Interviewer: The target is a Streptococcus protein listed as "sortase and related acyltransferase", possibly just one domain of it: MDEFASRIEKTLEKFPYLVAVEEGAFVGYAYASTYYARAAYDWTVELSVYIQQEARGKGIGTLLYNALERELTARGFKNFLACIALPNPASIALHEKRGYEQVAHFKKVGYKFDTWHDIVWLQKSLVGKQNED

The starting nanobody, numbered sequentially, is: QVQLVESGGGLVQSGDSLRLSCTASGRISDFDFVGWYRQAPGKRRELVADIPGDNLKIYADSVKGRFTISRDNTKDTVYLQMNSLKPEDTAVYYCNAVILKLEEDYWGKGTQVTVSS

Co-folded model of the target and the binder:
């Protein structure tokens, strides 16, 4: 609880934090955060998205990522990363449709609910692509 | 060439409301995104609210529940209703419209909102 509130406050100081509302009701959010706090990684961010269960399958994640990525690109960021705990085919499909590619697979690195889980990292890089597409 | 003209800014006190309007010289329904950004002195410009479709609205977390974006396609106008204003909402507010496929990005000249305590 306290850590989550602190994370929102620090994200609001540096990065976009976007909330989706449908007919007056909260349906999801997306935000960016520091990938690694050394200057060499200043142009790299990790992106996160959450859609309420009842609102999934309506393209809301795509719309949130459209707005988030446009804001991050305008701010000069060059690498967008997503860390996805497996299994999560919906999240993987969302990112792949947007041009992210899997760049890492870490086996049994997370422990939650008495179970070890894998994670994958997906990356969308804008480095050297200013004049393409 | 589309022009965006903002209006409705001003000086108000904390807790007051303001309504911003942005009128386009072309059809606002032709854009993929239409919305509002703001820039406070010494800070980066940030997204405030965006309306990419009829039923979905996207807000910065800092304004959720206080600001409401809407549009009237018959008047080619987008609105930002700002309630419960705080001094940290002080900024120049810009209307923005985007056609992603054409990589066209249109900005108004901005309207100043100043909220005193």
């Amino acid at each position: 609880m306290d850590e989550f509130a602190s994370r929102i406050e620090k994200t609001l100081e540096k990065f976009p934090y976007l909330v989706a509302v449908e007919e007056g009701a909260f349906v999801g959010y997306a935000y960016a955060s520091t990938y690694y706090a050394r200057a060499a990684y200043d142009w790299t961010v990790e992106l996160s998205v959450y859609i309420q269960q009842e609102a999934r399958g309506k393209g809301i994640g795509t719309l949130l990522y459209n707005a988030l990525e446009r804001e991050l690109t305008a701010r000069g960021f060059k690498n967008f990363l997503a860390c996805i705990a497996l299994p999560n085919p919906a999240s993987i499909a969302l990112h792949e449709k947007r041009g992210y590619e899997q760049v890492a697979h870490f086996k049994k690195v997370g422990y939650k609910f008495d179970t070890w889980h894998d994670i994958v990292w997906l990356q969308k890089s804008l480095v050297g692509k200013q004049n393409e597409d | 060439q589309v022009q965006l003209v903002e209006s409705g800014g001003g000086l108000v006190q904390s807790g007051d409301s303001l309504r911003l309007s942005c009128t386009a010289s072309g059809r606002i329904s032709d854009f993929d995104f239409v919305g509002w950004y703001r820039q406070a002195p010494g800070k980066r410009r940030e997204l405030v609210a965006d309306i990419p479709g009829d039923n979905l609205k996207i807000y910065a977390d800092s304004v959720k529940g206080r600001f409401t974006i809407s549009r009237d396609n018959t008047k080619d106008t987008v609105y930002l209703q700002m309630n419960s204003l705080k001094p940290e909402d002080t900024a120049v507010y810009y209307c923005n419209a985007v056609i992603l496929k054409l990589e066209e990005d249109y900005w108004g000249k901005g309207t100043q909102v100043t909220v005193s305590s």

Designer: However plausible they seem, all the structures and binding effects here are computed, not measured.

Interviewer: Does V98→Q/L102→T hurt the nanobody's binding?

Designer: No, it's predicted to help greatly. In CDR3, V98 only grazes the target's helix residue R70, whereas glutamine packs against it and offers its amide for a hydrogen bond. Position 102 makes no lasting contact either way, and binder L47 gains contacts with target E71. I can't divide the credit, but this variant becomes the template, our running best.

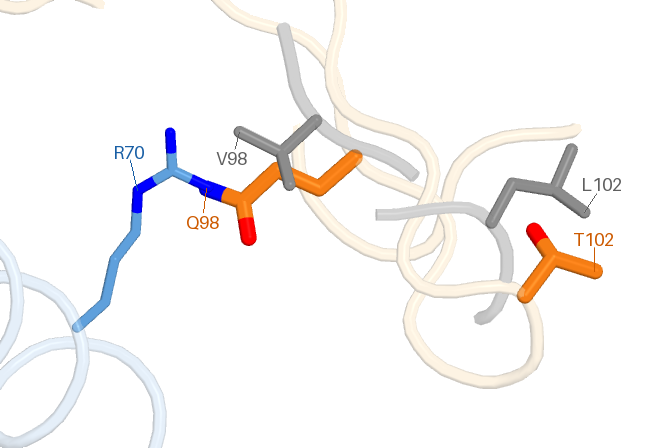
V98→Q/L102→T near target R70, with old side chains gray, new ones orange and target residues blue. The close-ups each come from a single predicted structure, whose polar contacts are dashed; the text goes by what most predictions agree on, which may be fewer bonds.

Interviewer: What's the verdict on N55→S/K57→R?

Designer: Favorable: stronger predicted binding. In CDR2, N55 only brushes the target, while serine's hydroxyl hydrogen-bonds to E22 at the end of a target strand. Position 57 keeps its backbone hydrogen bond with target V21. Both substitutions join the template.

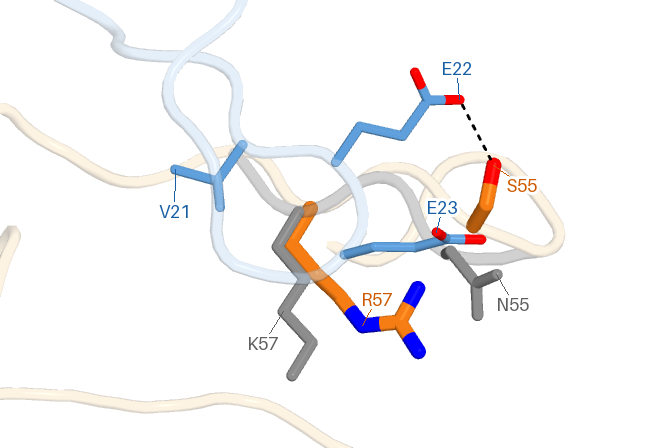
N55→S/K57→R beside target V21, E22 and E23.

Interviewer: Does F33→L/Y59→R make it a weaker binder?

Designer: Yes, weaker in the prediction. Position 33, in CDR1, shifts from target N66 to L63. Arginine at 59, in CDR2, keeps the backbone bond to target V19 but packs there instead of on V21. Binder L56 also loses target L63, and binder E46 nears the like-charged target E71. Any of these could contribute, and the template stays.

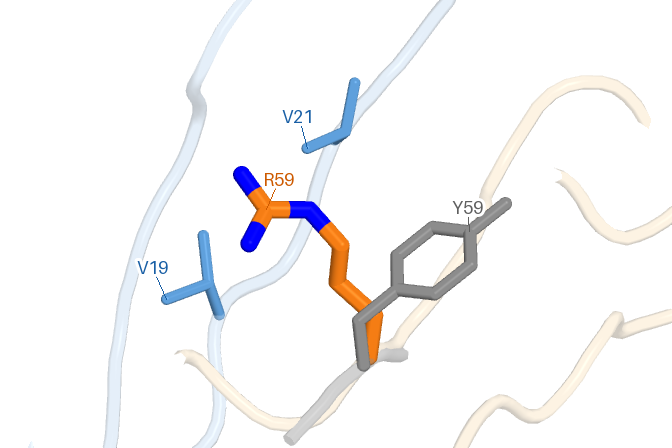
Y59→R beside target V19 and V21.

Interviewer: I'm worried R57→Y/Y59→W might wreck binding. Should I be?

Designer: Yes, binding is predicted to worsen sharply. The template bonds through its backbone to target V21 and V19 here, but this variant has no reliable docked position. Two bulky rings may crowd that strand pairing, though that's only an inference.

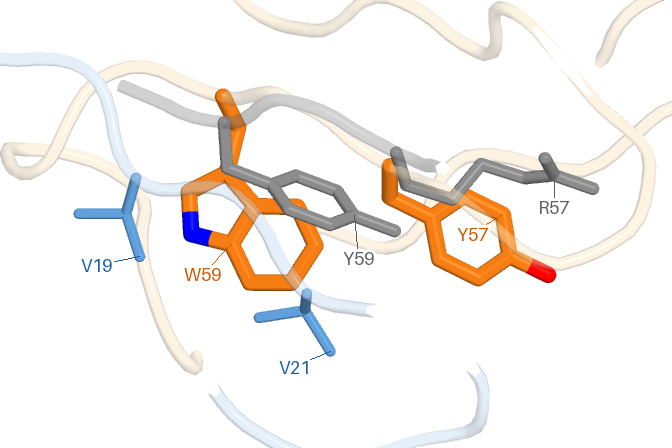
R57→Y/Y59→W beside target V19 and V21.

Interviewer: Tell me whether Y59→T/N96→L/L100→E affects binding.

Designer: It seems to: predicted binding weakens greatly. Threonine keeps the backbone bond to target V19 but loses tyrosine's packing on V21. In CDR3, the new L96 and E100 merely skim target R70 and N66, where their predecessors had no stable contact. These modest changes don't explain so large a drop.

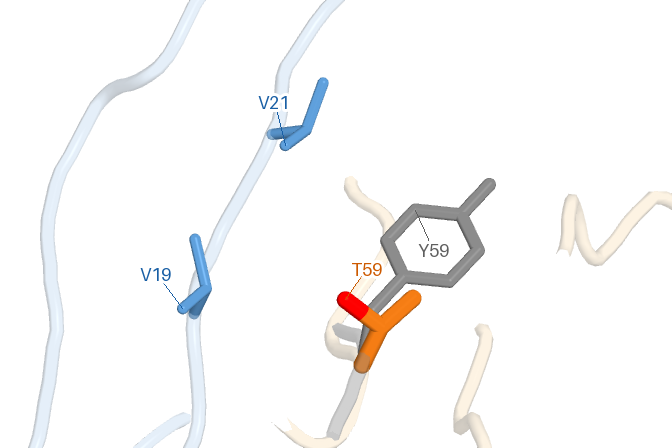
Y59→T beside target V19 and V21.

Interviewer: Does L56→Y/R57→L/Y59→M hurt binding?

Designer: Yes, badly, according to the prediction. Tyrosine at 56 keeps leucine's contacts with target I60 and L63 and also reaches target E22 and K58. Both backbone bonds survive, but methionine packs on target V19 instead of V21, and binder S55 loses its bond to E22. Touching more residues needn't mean fitting better.

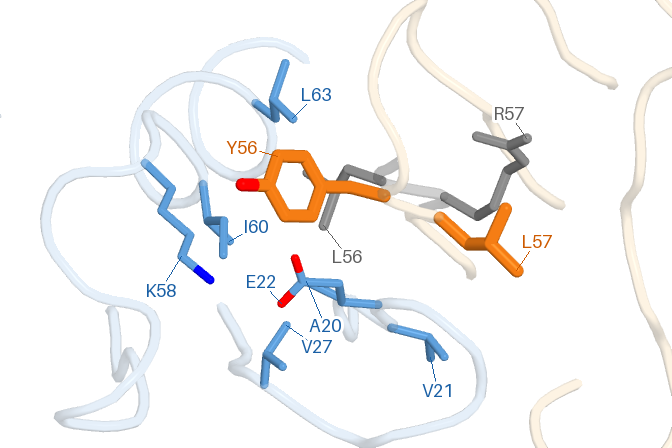
L56→Y/R57→L among target V21, E22, K58, I60 and L63.

Interviewer: What's the verdict on S55→A/D105→S?

Designer: Indifferent: no real predicted change, so the template stays. Alanine can't make serine's hydrogen bond to target E22, and position 105, in CDR3, has no lasting contact before or after. Binder Y37 gains a hydrogen bond to target R70. Either that compensates, or the serine's bond matters little.

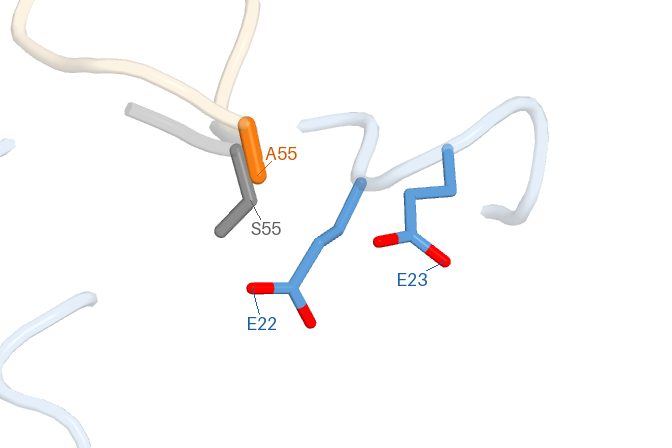
S55→A beside target E22 and E23.

Interviewer: Does S55→E/D105→W make it a weaker binder?

Designer: Yes, it's modelled as weaker. Glutamate gives up the bond to target E22 and lies against target E23, another negative charge. Repulsion is plausible, but the tryptophan could contribute even without a stable target contact.

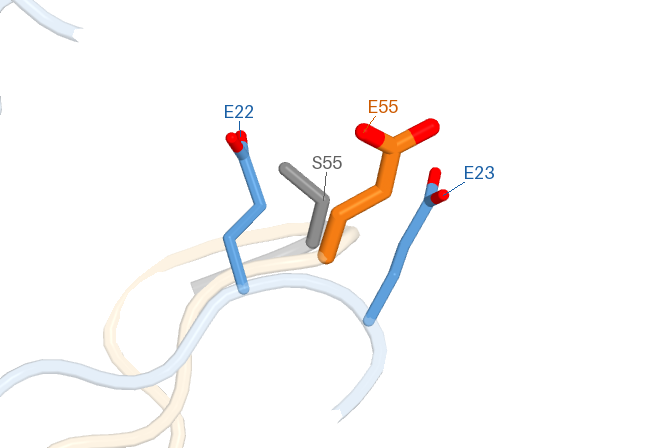
S55→E beside target E22 and E23.

Interviewer: Should I worry about I58→R/N96→Q?

Designer: Yes, predicted binding falls steeply, with no dependable pose. Binder I58 normally packs on target L18 and L64, between a strand and a helix, while N96 has no stable contact in the template. I suspect a long, charged arginine suits that hydrophobic spot poorly, though it isn't tried alone.

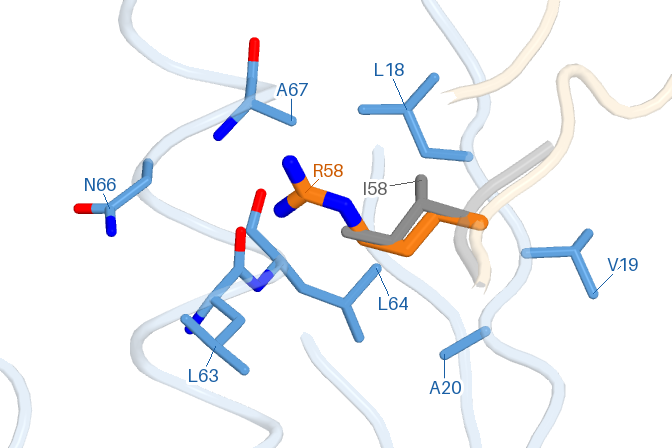
I58→R overlaid on the template's pose, near target L18, A20, L63 and L64.

Interviewer: Tell me whether R57→L/Q98→Y affects binding.

Designer: It doesn't appear to in the prediction. Leucine keeps the backbone bond to target V21, which needs no particular side chain. Tyrosine loses glutamine's hydrogen bond to target R70 but still packs on it, so that bond looks dispensable.

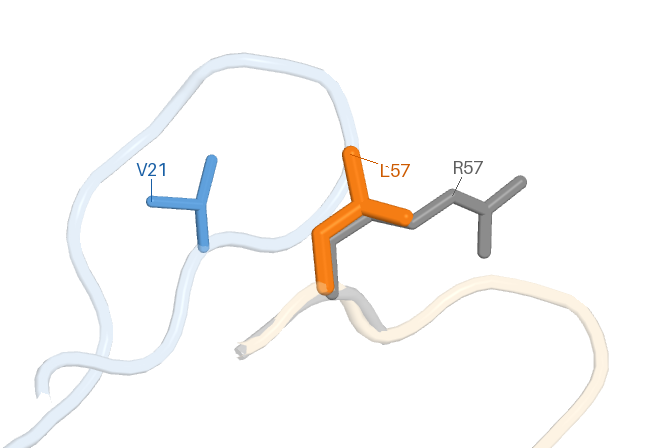
R57→L beside target V21.

Interviewer: Does F33→S/S55→D hurt binding?

Designer: No, computed binding is essentially unchanged. Serine loses phenylalanine's packing on target N66, and aspartate replaces the hydrogen bond to target E22 with a close approach of like charges. Both sound costly, so the contacts don't explain this well. An acid at 55 isn't always penalized.

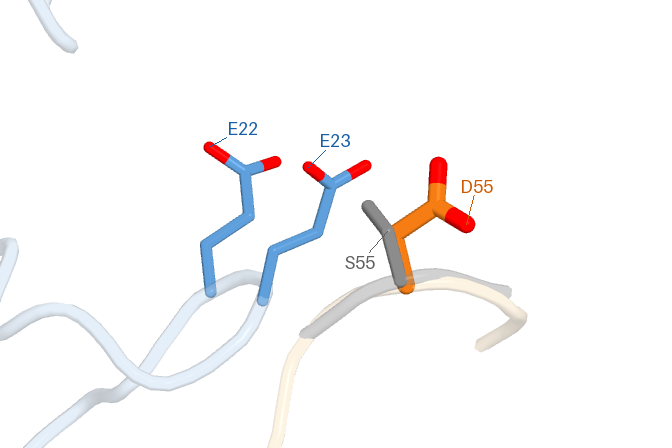
S55→D beside target E22 and E23.

Interviewer: What's the verdict on F33→L/S55→N/R57→P?

Designer: Unfavorable: far weaker predicted binding. With no trustworthy pose, I can't follow the contacts to target N66, E22 and V21. Proline is my suspect: it lacks a backbone amide hydrogen and restricts the chain just where it pairs with V21. The starting design docks with asparagine at 55.

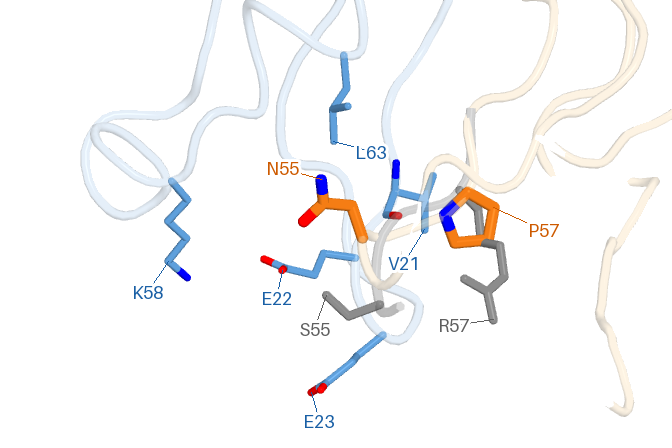
S55→N/R57→P overlaid on the template's pose, near target V21, E22 and E23.

Interviewer: Does S55→K/N96→Y/Q98→D make it a weaker binder?

Designer: Yes, predicted binding is weaker. Lysine trades the bond to target E22 for a salt bridge and backbone bond with E23. Tyrosine adds a hydrogen bond to target R70, and aspartate replaces glutamine's contacts there with a salt bridge. Those attractive pairings don't account for the loss, and they caution against relying on charge matching.

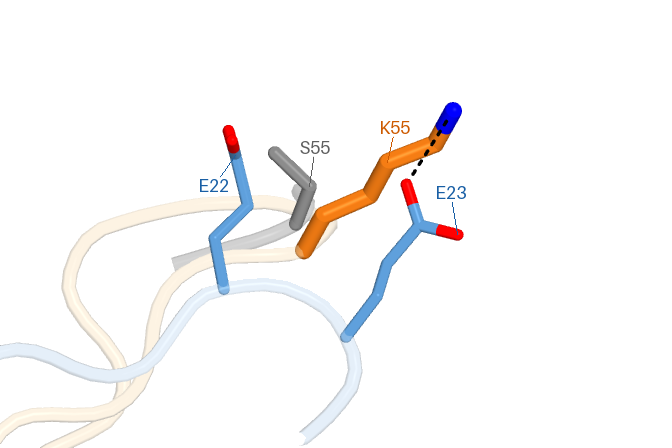
S55→K beside target E22 and E23.

Interviewer: Should I worry about K101→A/T102→Y?

Designer: Yes, binding is expected to worsen greatly. Neither CDR3 position holds a target contact before or after, and binder Y37 even gains a bond to target R70. An effect on the loop's shape is possible, but the contacts offer no explanation.

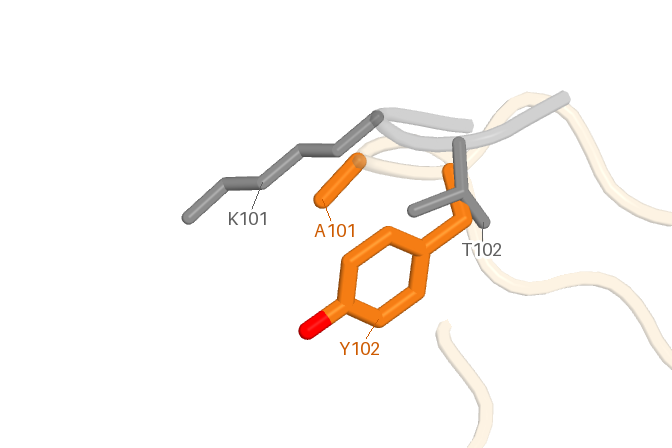
K101→A/T102→Y, with no target residue near enough to draw.

Interviewer: Tell me whether S55→N/Q98→V affects binding.

Designer: It doesn't appear to: the prediction is about level. Restoring these starting residues removes the hydrogen bonds to target E22 and R70, leaving glancing contacts, while binder Y37 picks up R70. So those two bonds alone probably don't explain the earlier gains.

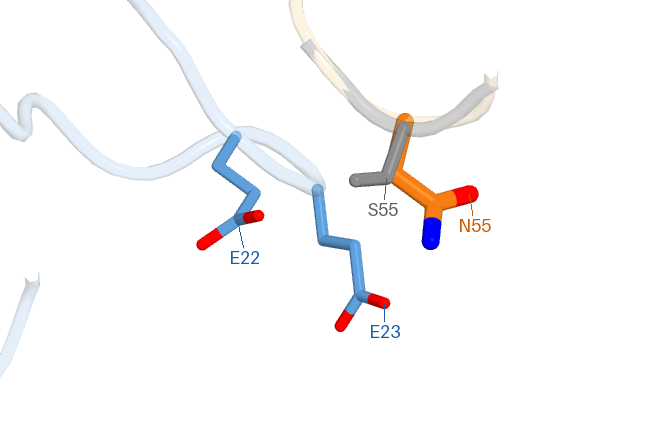
S55→N beside target E22 and E23.

Interviewer: Does R57→Y/Y59→V hurt binding?

Designer: No, predicted binding is much the same. Both backbone bonds persist, and the new Y57 takes over the packing on target V21 that position 59 gives up. This may be why losing Y59 is tolerated here. It also suggests that tyrosine at 57 isn't itself what defeats R57→Y/Y59→W.

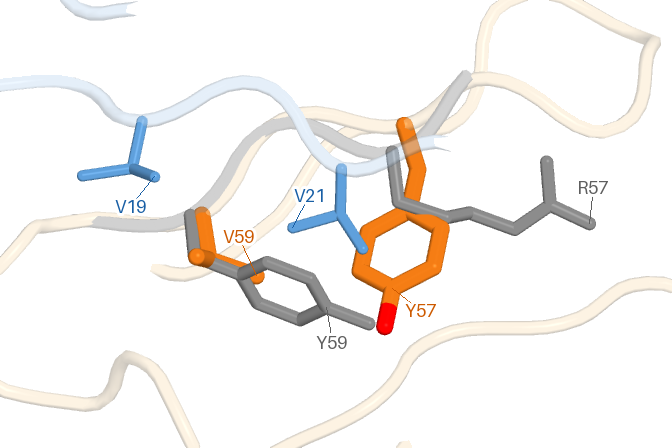
R57→Y/Y59→V beside target V19 and V21.

Interviewer: What's the verdict on F33→V/L100→F/K101→A?

Designer: Favorable: stronger predicted binding, and all three enter the template. Valine loses the packing on target N66, which the new F100 just grazes, and position 101 still has no lasting contact. Binder Y37 bonds to target R70, but it does so in unimproved variants too, so the gain is unexplained. K101→A is evidently acceptable in this company, which casts suspicion on T102→Y in the earlier pair.

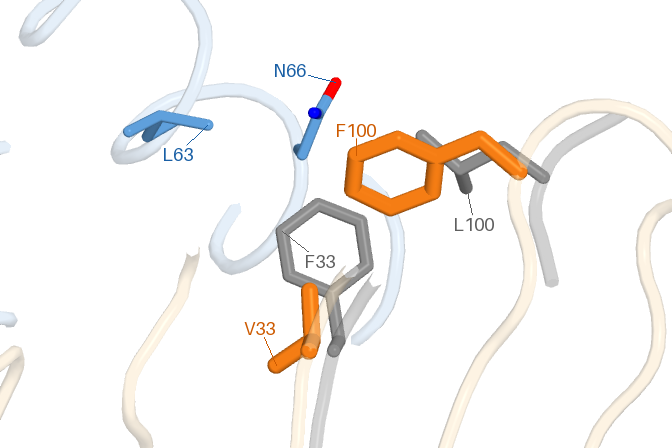
F33→V/L100→F near target L63 and N66.

Interviewer: Does R57→K/Q98→V make it a weaker binder?

Designer: Yes, weaker by prediction. Lysine keeps the backbone bond to target V21, but valine loses glutamine's packing on target R70, and binder Y37 lets go of R70 too. Losing both may matter, since Q98→V is tolerated when Y37 holds on. Lysine could share the blame, and the template stays.

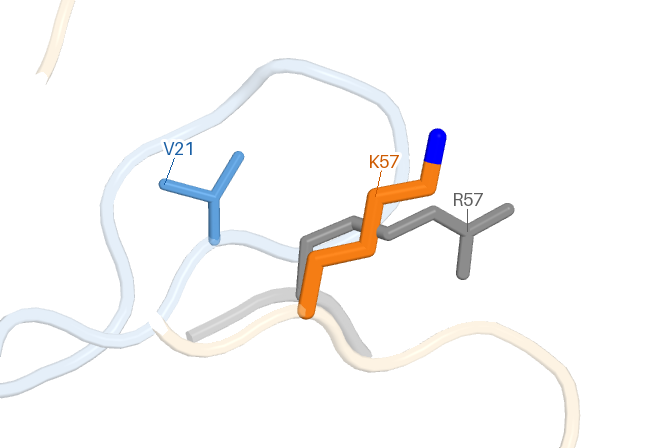
R57→K beside target V21.

Interviewer: Which design comes out best overall?

Designer: The one carrying F33→V/N55→S/K57→R/V98→Q/L100→F/K101→A/L102→T. It's predicted to bind far better than the start, with a confidently modelled interface: QVQLVESGGGLVQSGDSLRLSCTASGRISDFDVVGWYRQAPGKRRELVADIPGDSLRIYADSVKGRFTISRDNTKDTVYLQMNSLKPEDTAVYYCNAQIFATEEDYWGKGTQVTVSS

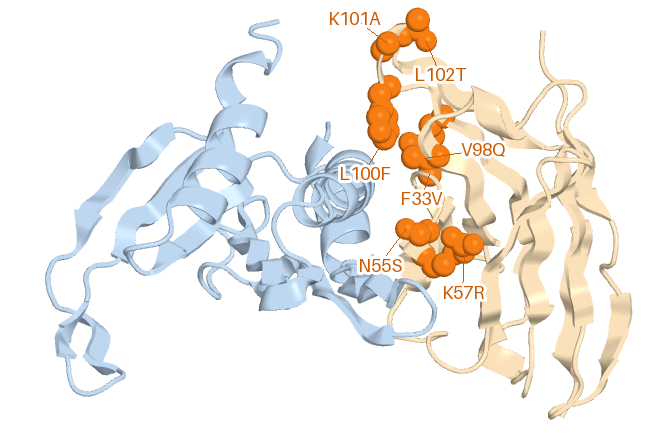
The whole final complex, with the target pale blue, the binder pale orange and side chains that differ from the start as orange spheres.

Interviewer: What does this target want from a binder?

Designer: The predictions favor backbone pairing along its strand, with binder positions 57, 59 and 61 bonding to target V21, V19 and Y17. Position 57 accepts several side chains, and a tyrosine at 59 or 57 covering V21 appears useful. Alongside, they favor keeping hydrophobic residues: binder P52, L56 and I58 against target I60, L63 and L64, with binder L47 and I58 on target L18.

In the best design, binder Y37 hydrogen-bonds to target R70, Q98 packs on it and D105 forms a salt bridge with it, though no single one looks essential. Serine suits position 55, but other small residues are tolerated.

The predictions argue against variants with proline at 57, arginine at 58, or paired bulky rings at 57 and 59, and give no reward for simply adding salt bridges. Changes around CDR3 positions 100 to 102 deserve care even without target contacts. Since the substitutions all come in groups, these preferences remain inferences.